A phenylalanine on a short helix lay at the center of the modeled binding site on the target, a 4Fe-4S ferredoxin-type domain-containing protein from a Dehalococcoidia bacterium. Around it were other nonpolar side chains, several acidic residues and cysteine-bearing loops.

The target sequence was: MSKDSVKSRHFQVNVIAERCKGCSFCIEFCPQHIIRESSEINSKGYHIVVVDDNDKCNGCDICSMICPDFAISVVSIEEKTKEGVEIGHV

The starting design, an 87-residue minibinder, was: PNFYEAADMLEEVADKLEGEKLDDLKTVMKNIARLFKEKYYYEREKNLIMARTLKRITSKILKEVGKDENLERSIEILDIIIDIIEN

Predicted complex (target, then binder):
Amino acid sequence: MSKDSVKSRHFQVNVIAERCKGCSFCIEFCPQHIIRESSEINSKGYHIVVVDDNDKCNGCDICSMICPDFAISVVSIEEKTKEGVEIGHV
Amino acid sequence: PNFYEAADMLEEVADKLEGEKLDDLKTVMKNIARLFKEKYYYEREKNLIMARTLKRITSKILKEVGKDENLERSIEILDIIIDIIEN
């Protein structure tokens, strides 16, 4: 079981739907362009944002720092690897 | 002005933004200005991304509104900030 392709640093982007008012600034500020407007509506009637491809997050944290409603956060998932290398032992 | 002074100017102009259409931009601009004052030395690339993106967004909103002296002033201040970061 040798593997040398376990690059597994990932970040989890969390949206607190009930805080989001759909201003879309996080969409504009994300350098990886992984956040989008969605059709989901929170209980206050706002269209919220969602994350399409969380694995592409680079951890810059800009979205959480600028959000006017504190509706988005980024946490590190230090070792998120599936070890798919184990099966595809090369 | 130095970087801190320019960021403080940005916060001051953001406080002058009025109208429901500008409420979110006002908050974002103030958040970024405060971040610039708190972390102005250590995160050059991130600060550049934030300043350039904020300028682009503010410019788009200015085109939609047509005229707003405070939006125009904020763009001028952001250009100063970007120049300081790049040099």
């Amino acid at each position: 079981m040798s593997k040398d392709s376990v690059k597994s640093r990932h970040f989890q982007v969390n949206v607190i739907a009930e805080r989001c008012k759909g201003c879309s600034f996080c969409i504009e500020f994300c350098p990886q362009h992984i956040i989008r407007e969605s059709s989901e509506i929170n209980s206050k009637g706002y269209h919220i944002v969602v994350v399409d491809d969380n694995d592409k997050c680079n951890g810059c944290d800009i979205c959480s720092m600028i959000c006017p409603d504190f509706a988005i956060s980024v946490v590190s998932i230090e070792e998120k690897t599936k070890e798919g290398v184990e099966i595809g032992h090369v | 002005p130095n970087f801190y002074e320019a960021a403080d100017m940005l916060e001051e102009v953001a406080d002058k933004l009025e109208g429901e259409k500008l409420d979110d931009l006002k908050t974002v601009m103030k958040n970024i200005a405060r971040l610039f004052k708190e972390k102005y030395y250590y995160e050059r690339e991130k600060n550049l991304i934030m300043a350039r993106t904020l300028k682009r967004i503010t410019s788009k909103i200015l085109k939609e509104v047509g005229k707003d002296e405070n939006l125009e002033r904020s763009i001028e201040i952001l250009d100063i900030i970007i120049d300081i970061i790049e040099n």

Helices 2 and 3 of the binder lay across this phenylalanine, F29, and the neighboring target residues F25, I62, M65, I66 and P68. All structures were models, and the effects on binding are computed estimates that no experiment has checked. Each mutant was compared with the working design, the best found up to that point, and its substitution was carried forward only if it ranked higher.

The first mutant, T27S, shortened a helix 2 threonine that rested against the target's P68. It ranked lower, and no reliable bound pose emerged. Serine keeps the hydroxyl but lacks the methyl group, which may have provided useful nonpolar contact with the proline ring.

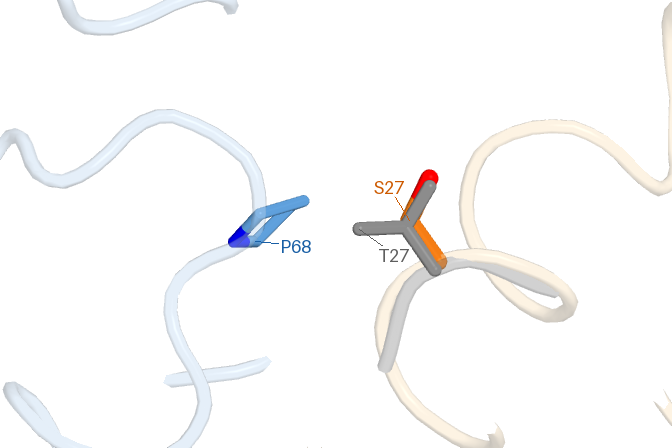
T27S overlaid on the earlier design's pose near P68, with the old side chain in gray, the new one in orange and the target in blue. Only one of the repeated predictions is pictured each time, with dashes for its possible hydrogen bonds; some don't hold up in repeat predictions, and the text doesn't count them.

I32V trimmed an isoleucine of helix 2 that met the target's F29 and I66. The ranking was essentially unchanged. Valine retained F29 but no longer reached I66, suggesting that the latter contact was dispensable here.

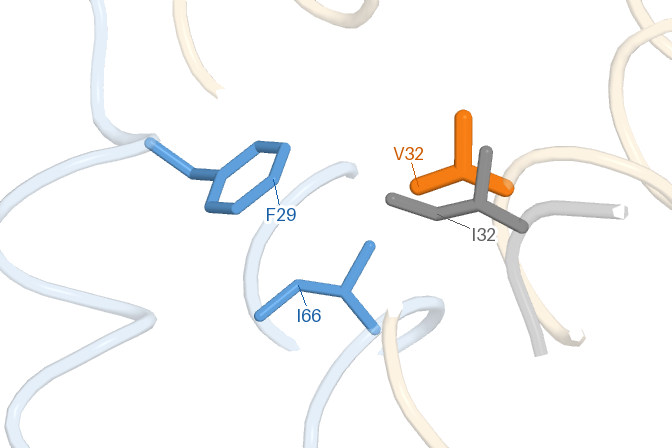
I32V with the target's F29 and I66.

In helix 3, K60E reversed the charge of a lysine that only grazed the target's E28. Predicted affinity decreased, and the mutant could not be placed on the target with confidence. Repulsion between the new glutamate and E28 was a plausible cause.

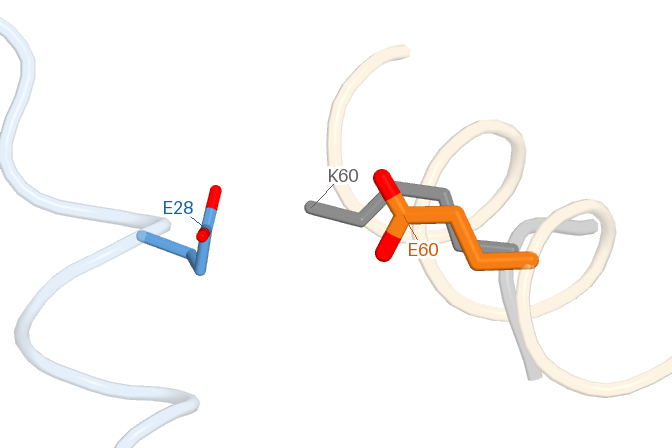
K60E beside the target's E28.

K39L replaced a lysine in the loop between helices 2 and 3, where it made no consistent contact with the target. This mutant was predicted to bind much more tightly and became the working design. Leucine just brushed the target's M65, too little to explain so large a gain. Removing a charge near a nonpolar patch, or steadying the loop, may have contributed.

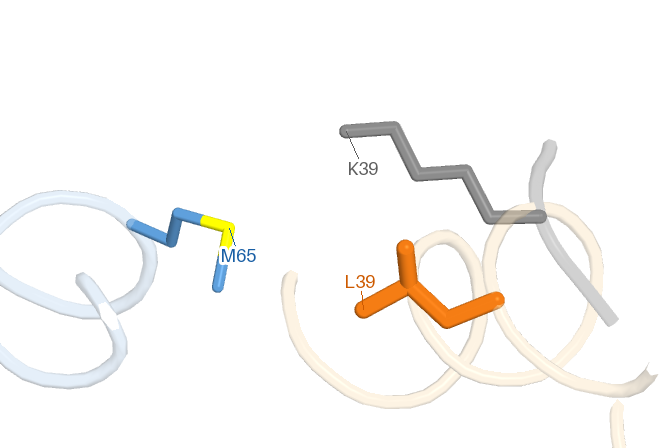
K39L near the target's M65.

R56A removed the helix 3 arginine that formed a salt bridge with the target's E28. The predicted effect was negative. Alanine made no lasting contact, so the lost charge pair probably accounted for the decline. As with K60E, the target appeared to prefer positive charge near E28.

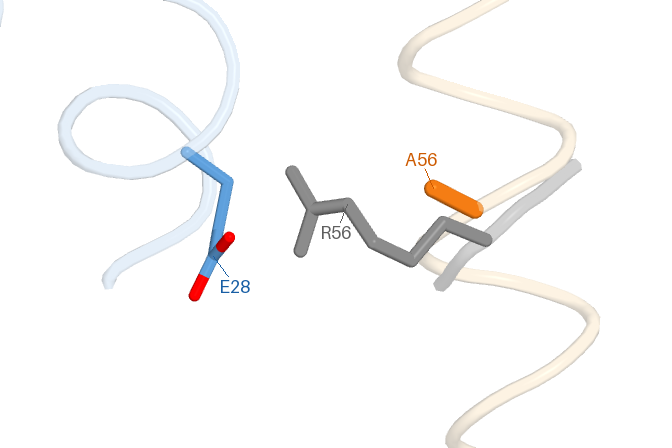
R56A and the target's E28.

The helix 2 valine altered in V28P sat among the target's F25, F29, I66 and P68. The mutant ranked far lower and had no dependable pose. Proline cannot donate a backbone hydrogen bond, and it likely distorted the helix just where it met the hydrophobic center of the site.

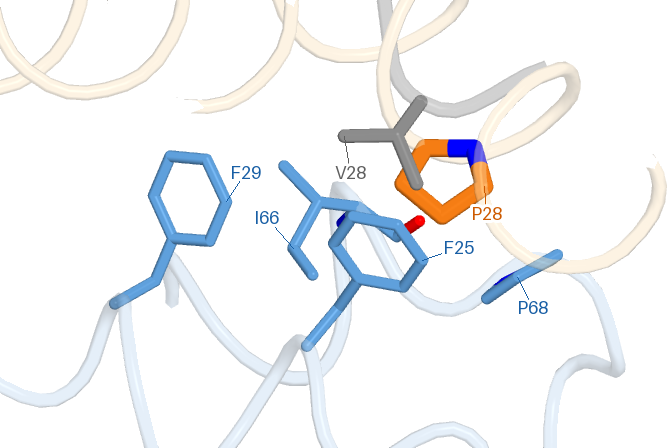
V28P superimposed on the earlier design's pose, among the target's F25, F29, I66 and P68.

D24N neutralized a helix 2 aspartate that lay against the target's F25 and P68, close to the like charge of D69. Predicted affinity stayed about level. Asparagine preserved the packing and also touched C23, but relieving the apparent repulsion brought no evident benefit, so D24 remained.

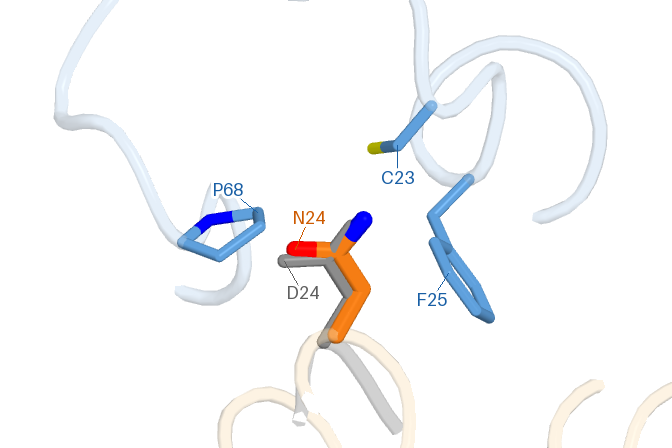
D24N with the target's C23, F25 and P68.

T27I put a larger, wholly nonpolar residue in place of the threonine adjoining the target's P68. The substitution was computed to be neutral, and isoleucine maintained the contact. Taken with T27S, this suggested that a branched side chain offering some nonpolar surface mattered more than the hydroxyl.

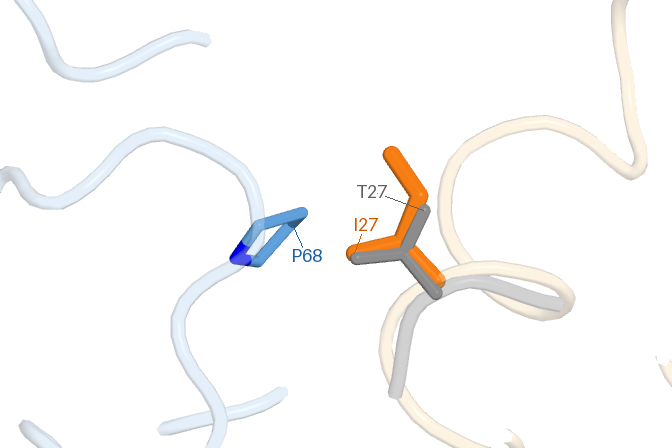
T27I next to the target's P68.

L35N exchanged a helix 2 leucine, which leaned on the target's M65, for a polar amide. It ranked higher and joined K39L in the working design. Asparagine still lay against M65, while the binder's K46 lost its packing on the target's C60 but kept its hydrogen bond there. These contacts did not explain the gain, although a polar residue might suit a partly exposed position at the rim.

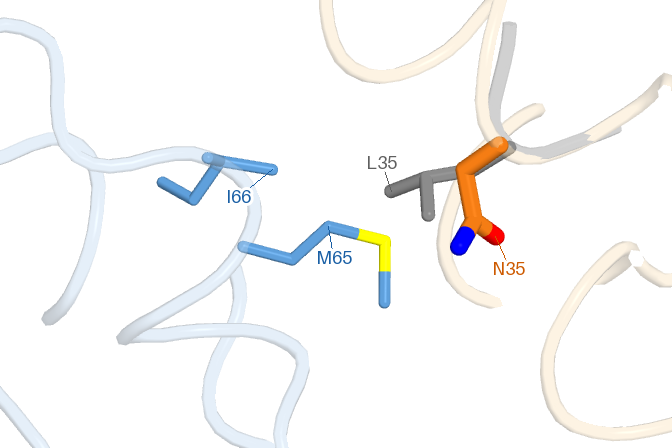
L35N with the target's M65 and I66.

K46P substituted the helix 3 lysine that hydrogen-bonded to the backbone of the target's C60 and lay along I62. The predicted effect was strongly negative. Proline had no persistent target contact, although the binder's M50 now reached F29. Beyond the lost interactions, proline probably disturbed the helix itself.

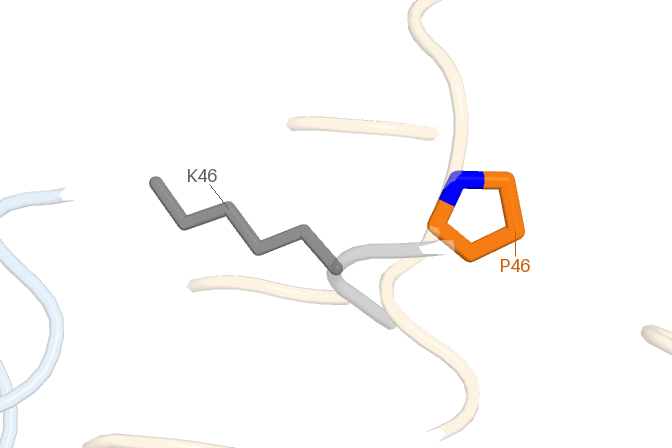
K46P, with the old binder laid onto the new pose and no target residue near enough to be drawn.

Further along helix 3, T53I enlarged a threonine nestled against the target's E28 and F29. The mutant was predicted to bind much more weakly, and its placement on the target was uncertain. Isoleucine may have been too bulky for this space, or may have put nonpolar surface where the E28 carboxylate needed polar surroundings.

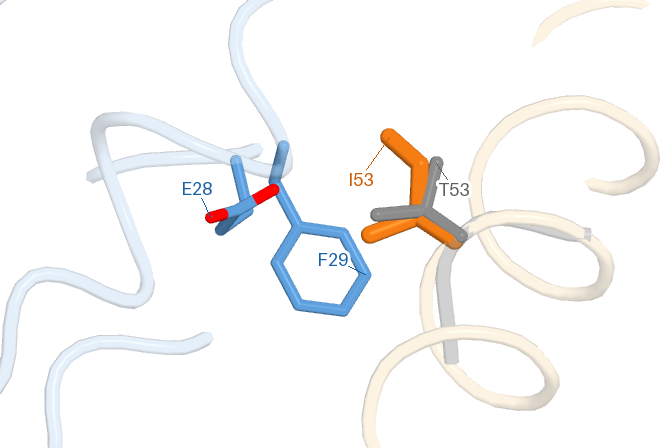
T53I overlaid on the earlier design's pose by the target's E28 and F29.

D24M introduced a long, nonpolar side chain at the aspartate bordering the target's F25, P68 and D69. Predicted affinity fell, even though methionine kept F25 and P68 and extended to K21 and C23. Because asparagine had been tolerated, charge loss was an unlikely cause. This edge position seemed instead to suit a short, polar residue.

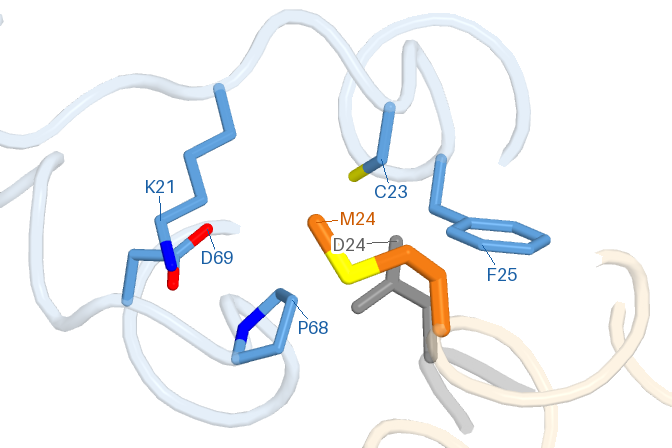
D24M among the target's K21, C23, F25, P68 and D69.

The methionine replaced in M50W projected from helix 3 onto the target's I62 and M65. The substitution was computed to be highly unfavorable. Tryptophan touched the same residues, but the binder's N31 lost a hydrogen bond to the backbone of the target's I66, and K46 came away from I62. The rigid indole ring presumably shifted the binder, where a flexible methionine had fitted easily.

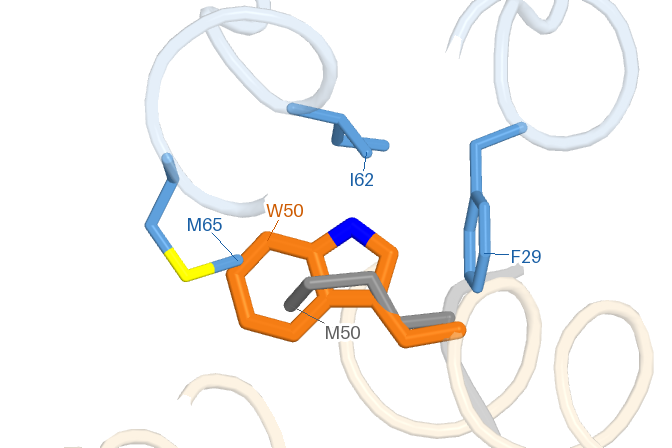
M50W with the target's F29, I62 and M65.

I49K placed a charge on helix 3, where isoleucine had spanned the target's P31 and I62. This mutant ranked lower. Lysine held on to P31 but lost I62, and was probably a poor match for this nonpolar surface.

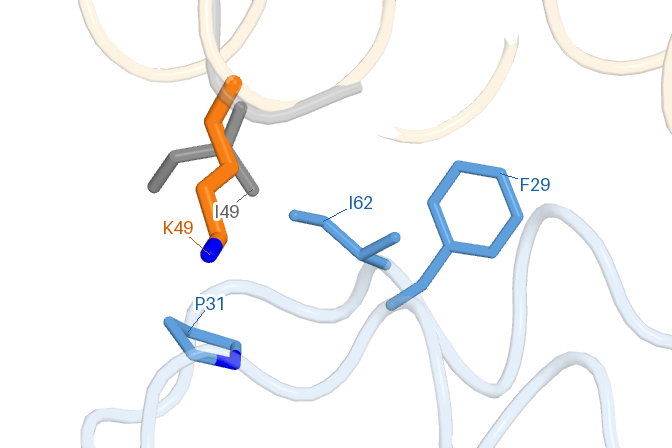
I49K near the target's F29, P31 and I62.

L25E made an acidic residue of the helix 2 leucine that covered the target's F25. Predicted affinity dropped sharply, and the modeling settled on no convincing pose. A carboxylate is costly to bury against an aromatic ring, and the substitution may also have weakened the packing between the binder's own helices.

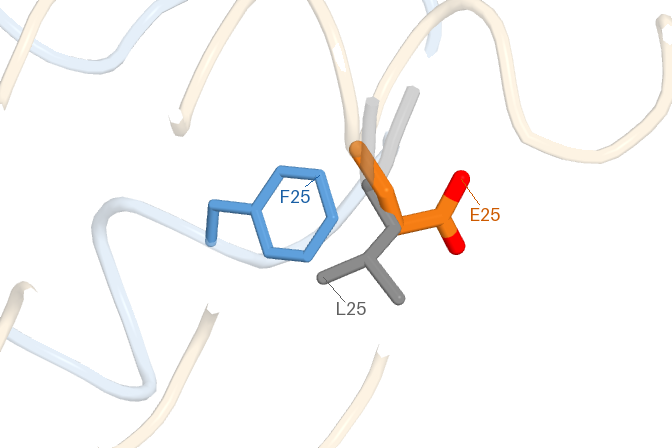
L25E facing the target's F25.

L54F brought an aromatic ring to the helix 3 leucine in contact with the target's F29. The mutant was predicted to bind more weakly. Phenylalanine still met F29, but the binder's D24 left F25 and the hydrogen bond from N31 to I66 disappeared. As with M50W, extra bulk on helix 3 appeared to unseat helix 2.

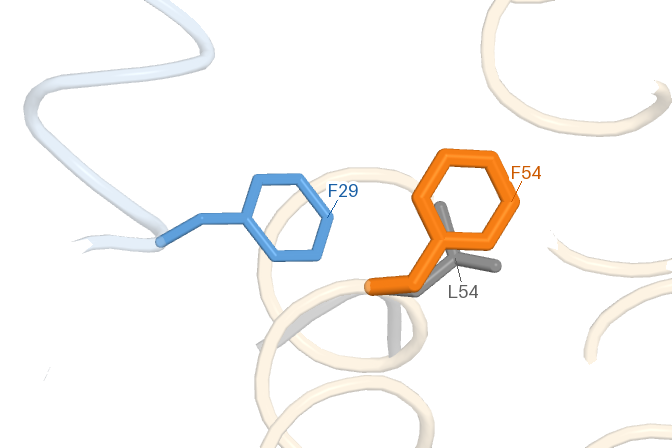
L54F against the target's F29.

I32V was then examined in the design carrying K39L and L35N, where the isoleucine still touched the target's F29 and I66. Again the ranking hardly moved. Valine kept only F29, and the binder's M50 gained contact with that ring, perhaps offsetting the smaller side chain. I32 was retained.

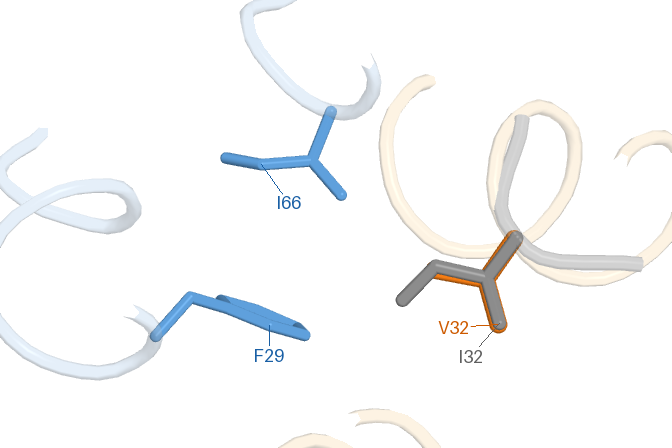
I32V in the later design, with the target's F29 and I66.

K46L set a leucine at the helix 3 position where lysine bonded to the target's C60 backbone and lay against I62. The predicted effect was negligible. Leucine only skimmed C60 and I62, while the binder's I32 gained contact with M65. The hydrogen bond thus appeared replaceable, which supported helix disruption as the main fault of K46P.

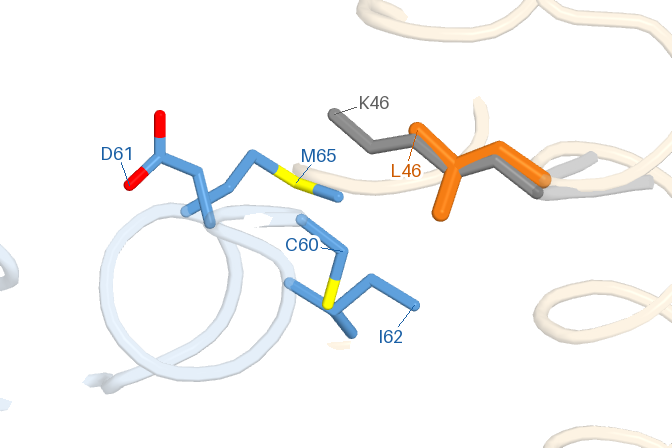
K46L with the target's C60, D61, I62 and M65.

The best design overall carried K39L and L35N. It ranked far higher than the starting design, and its interface was modeled with confidence.

Its sequence was: PNFYEAADMLEEVADKLEGEKLDDLKTVMKNIARNFKELYYYEREKNLIMARTLKRITSKILKEVGKDENLERSIEILDIIIDIIEN

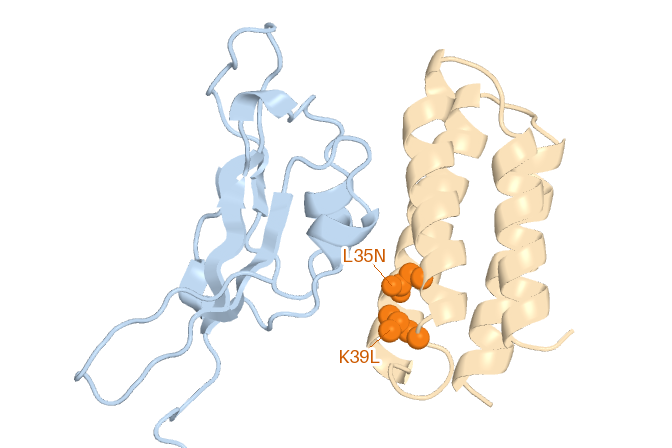
The final complex, with the target in pale blue, the binder in pale orange and the side chains that differ from the start as orange spheres.

In sum, the predictions favored a close-fitting aliphatic surface on intact helices. The binder's L25, V28, I32, L54 and I57 covered the target's F25 and F29, with valine an acceptable alternative at position 32, while I49 and M50 covered I62. Near the target's E28, the models preferred the small, polar T53 and the positive charges of R56 and K60. N31 supplied a hydrogen bond to the target's I66 backbone, although it was never substituted.

Toward the rim, the favored binder residues were aspartate or asparagine at position 24, threonine or isoleucine at 27, and lysine or leucine at 46. The predicted gains both arose near the target's M65, from asparagine at 35 and especially leucine at 39. The models argued against proline in either binding helix, charge at positions 25 and 49, an acid facing E28, and added bulk at 50, 53 and 54.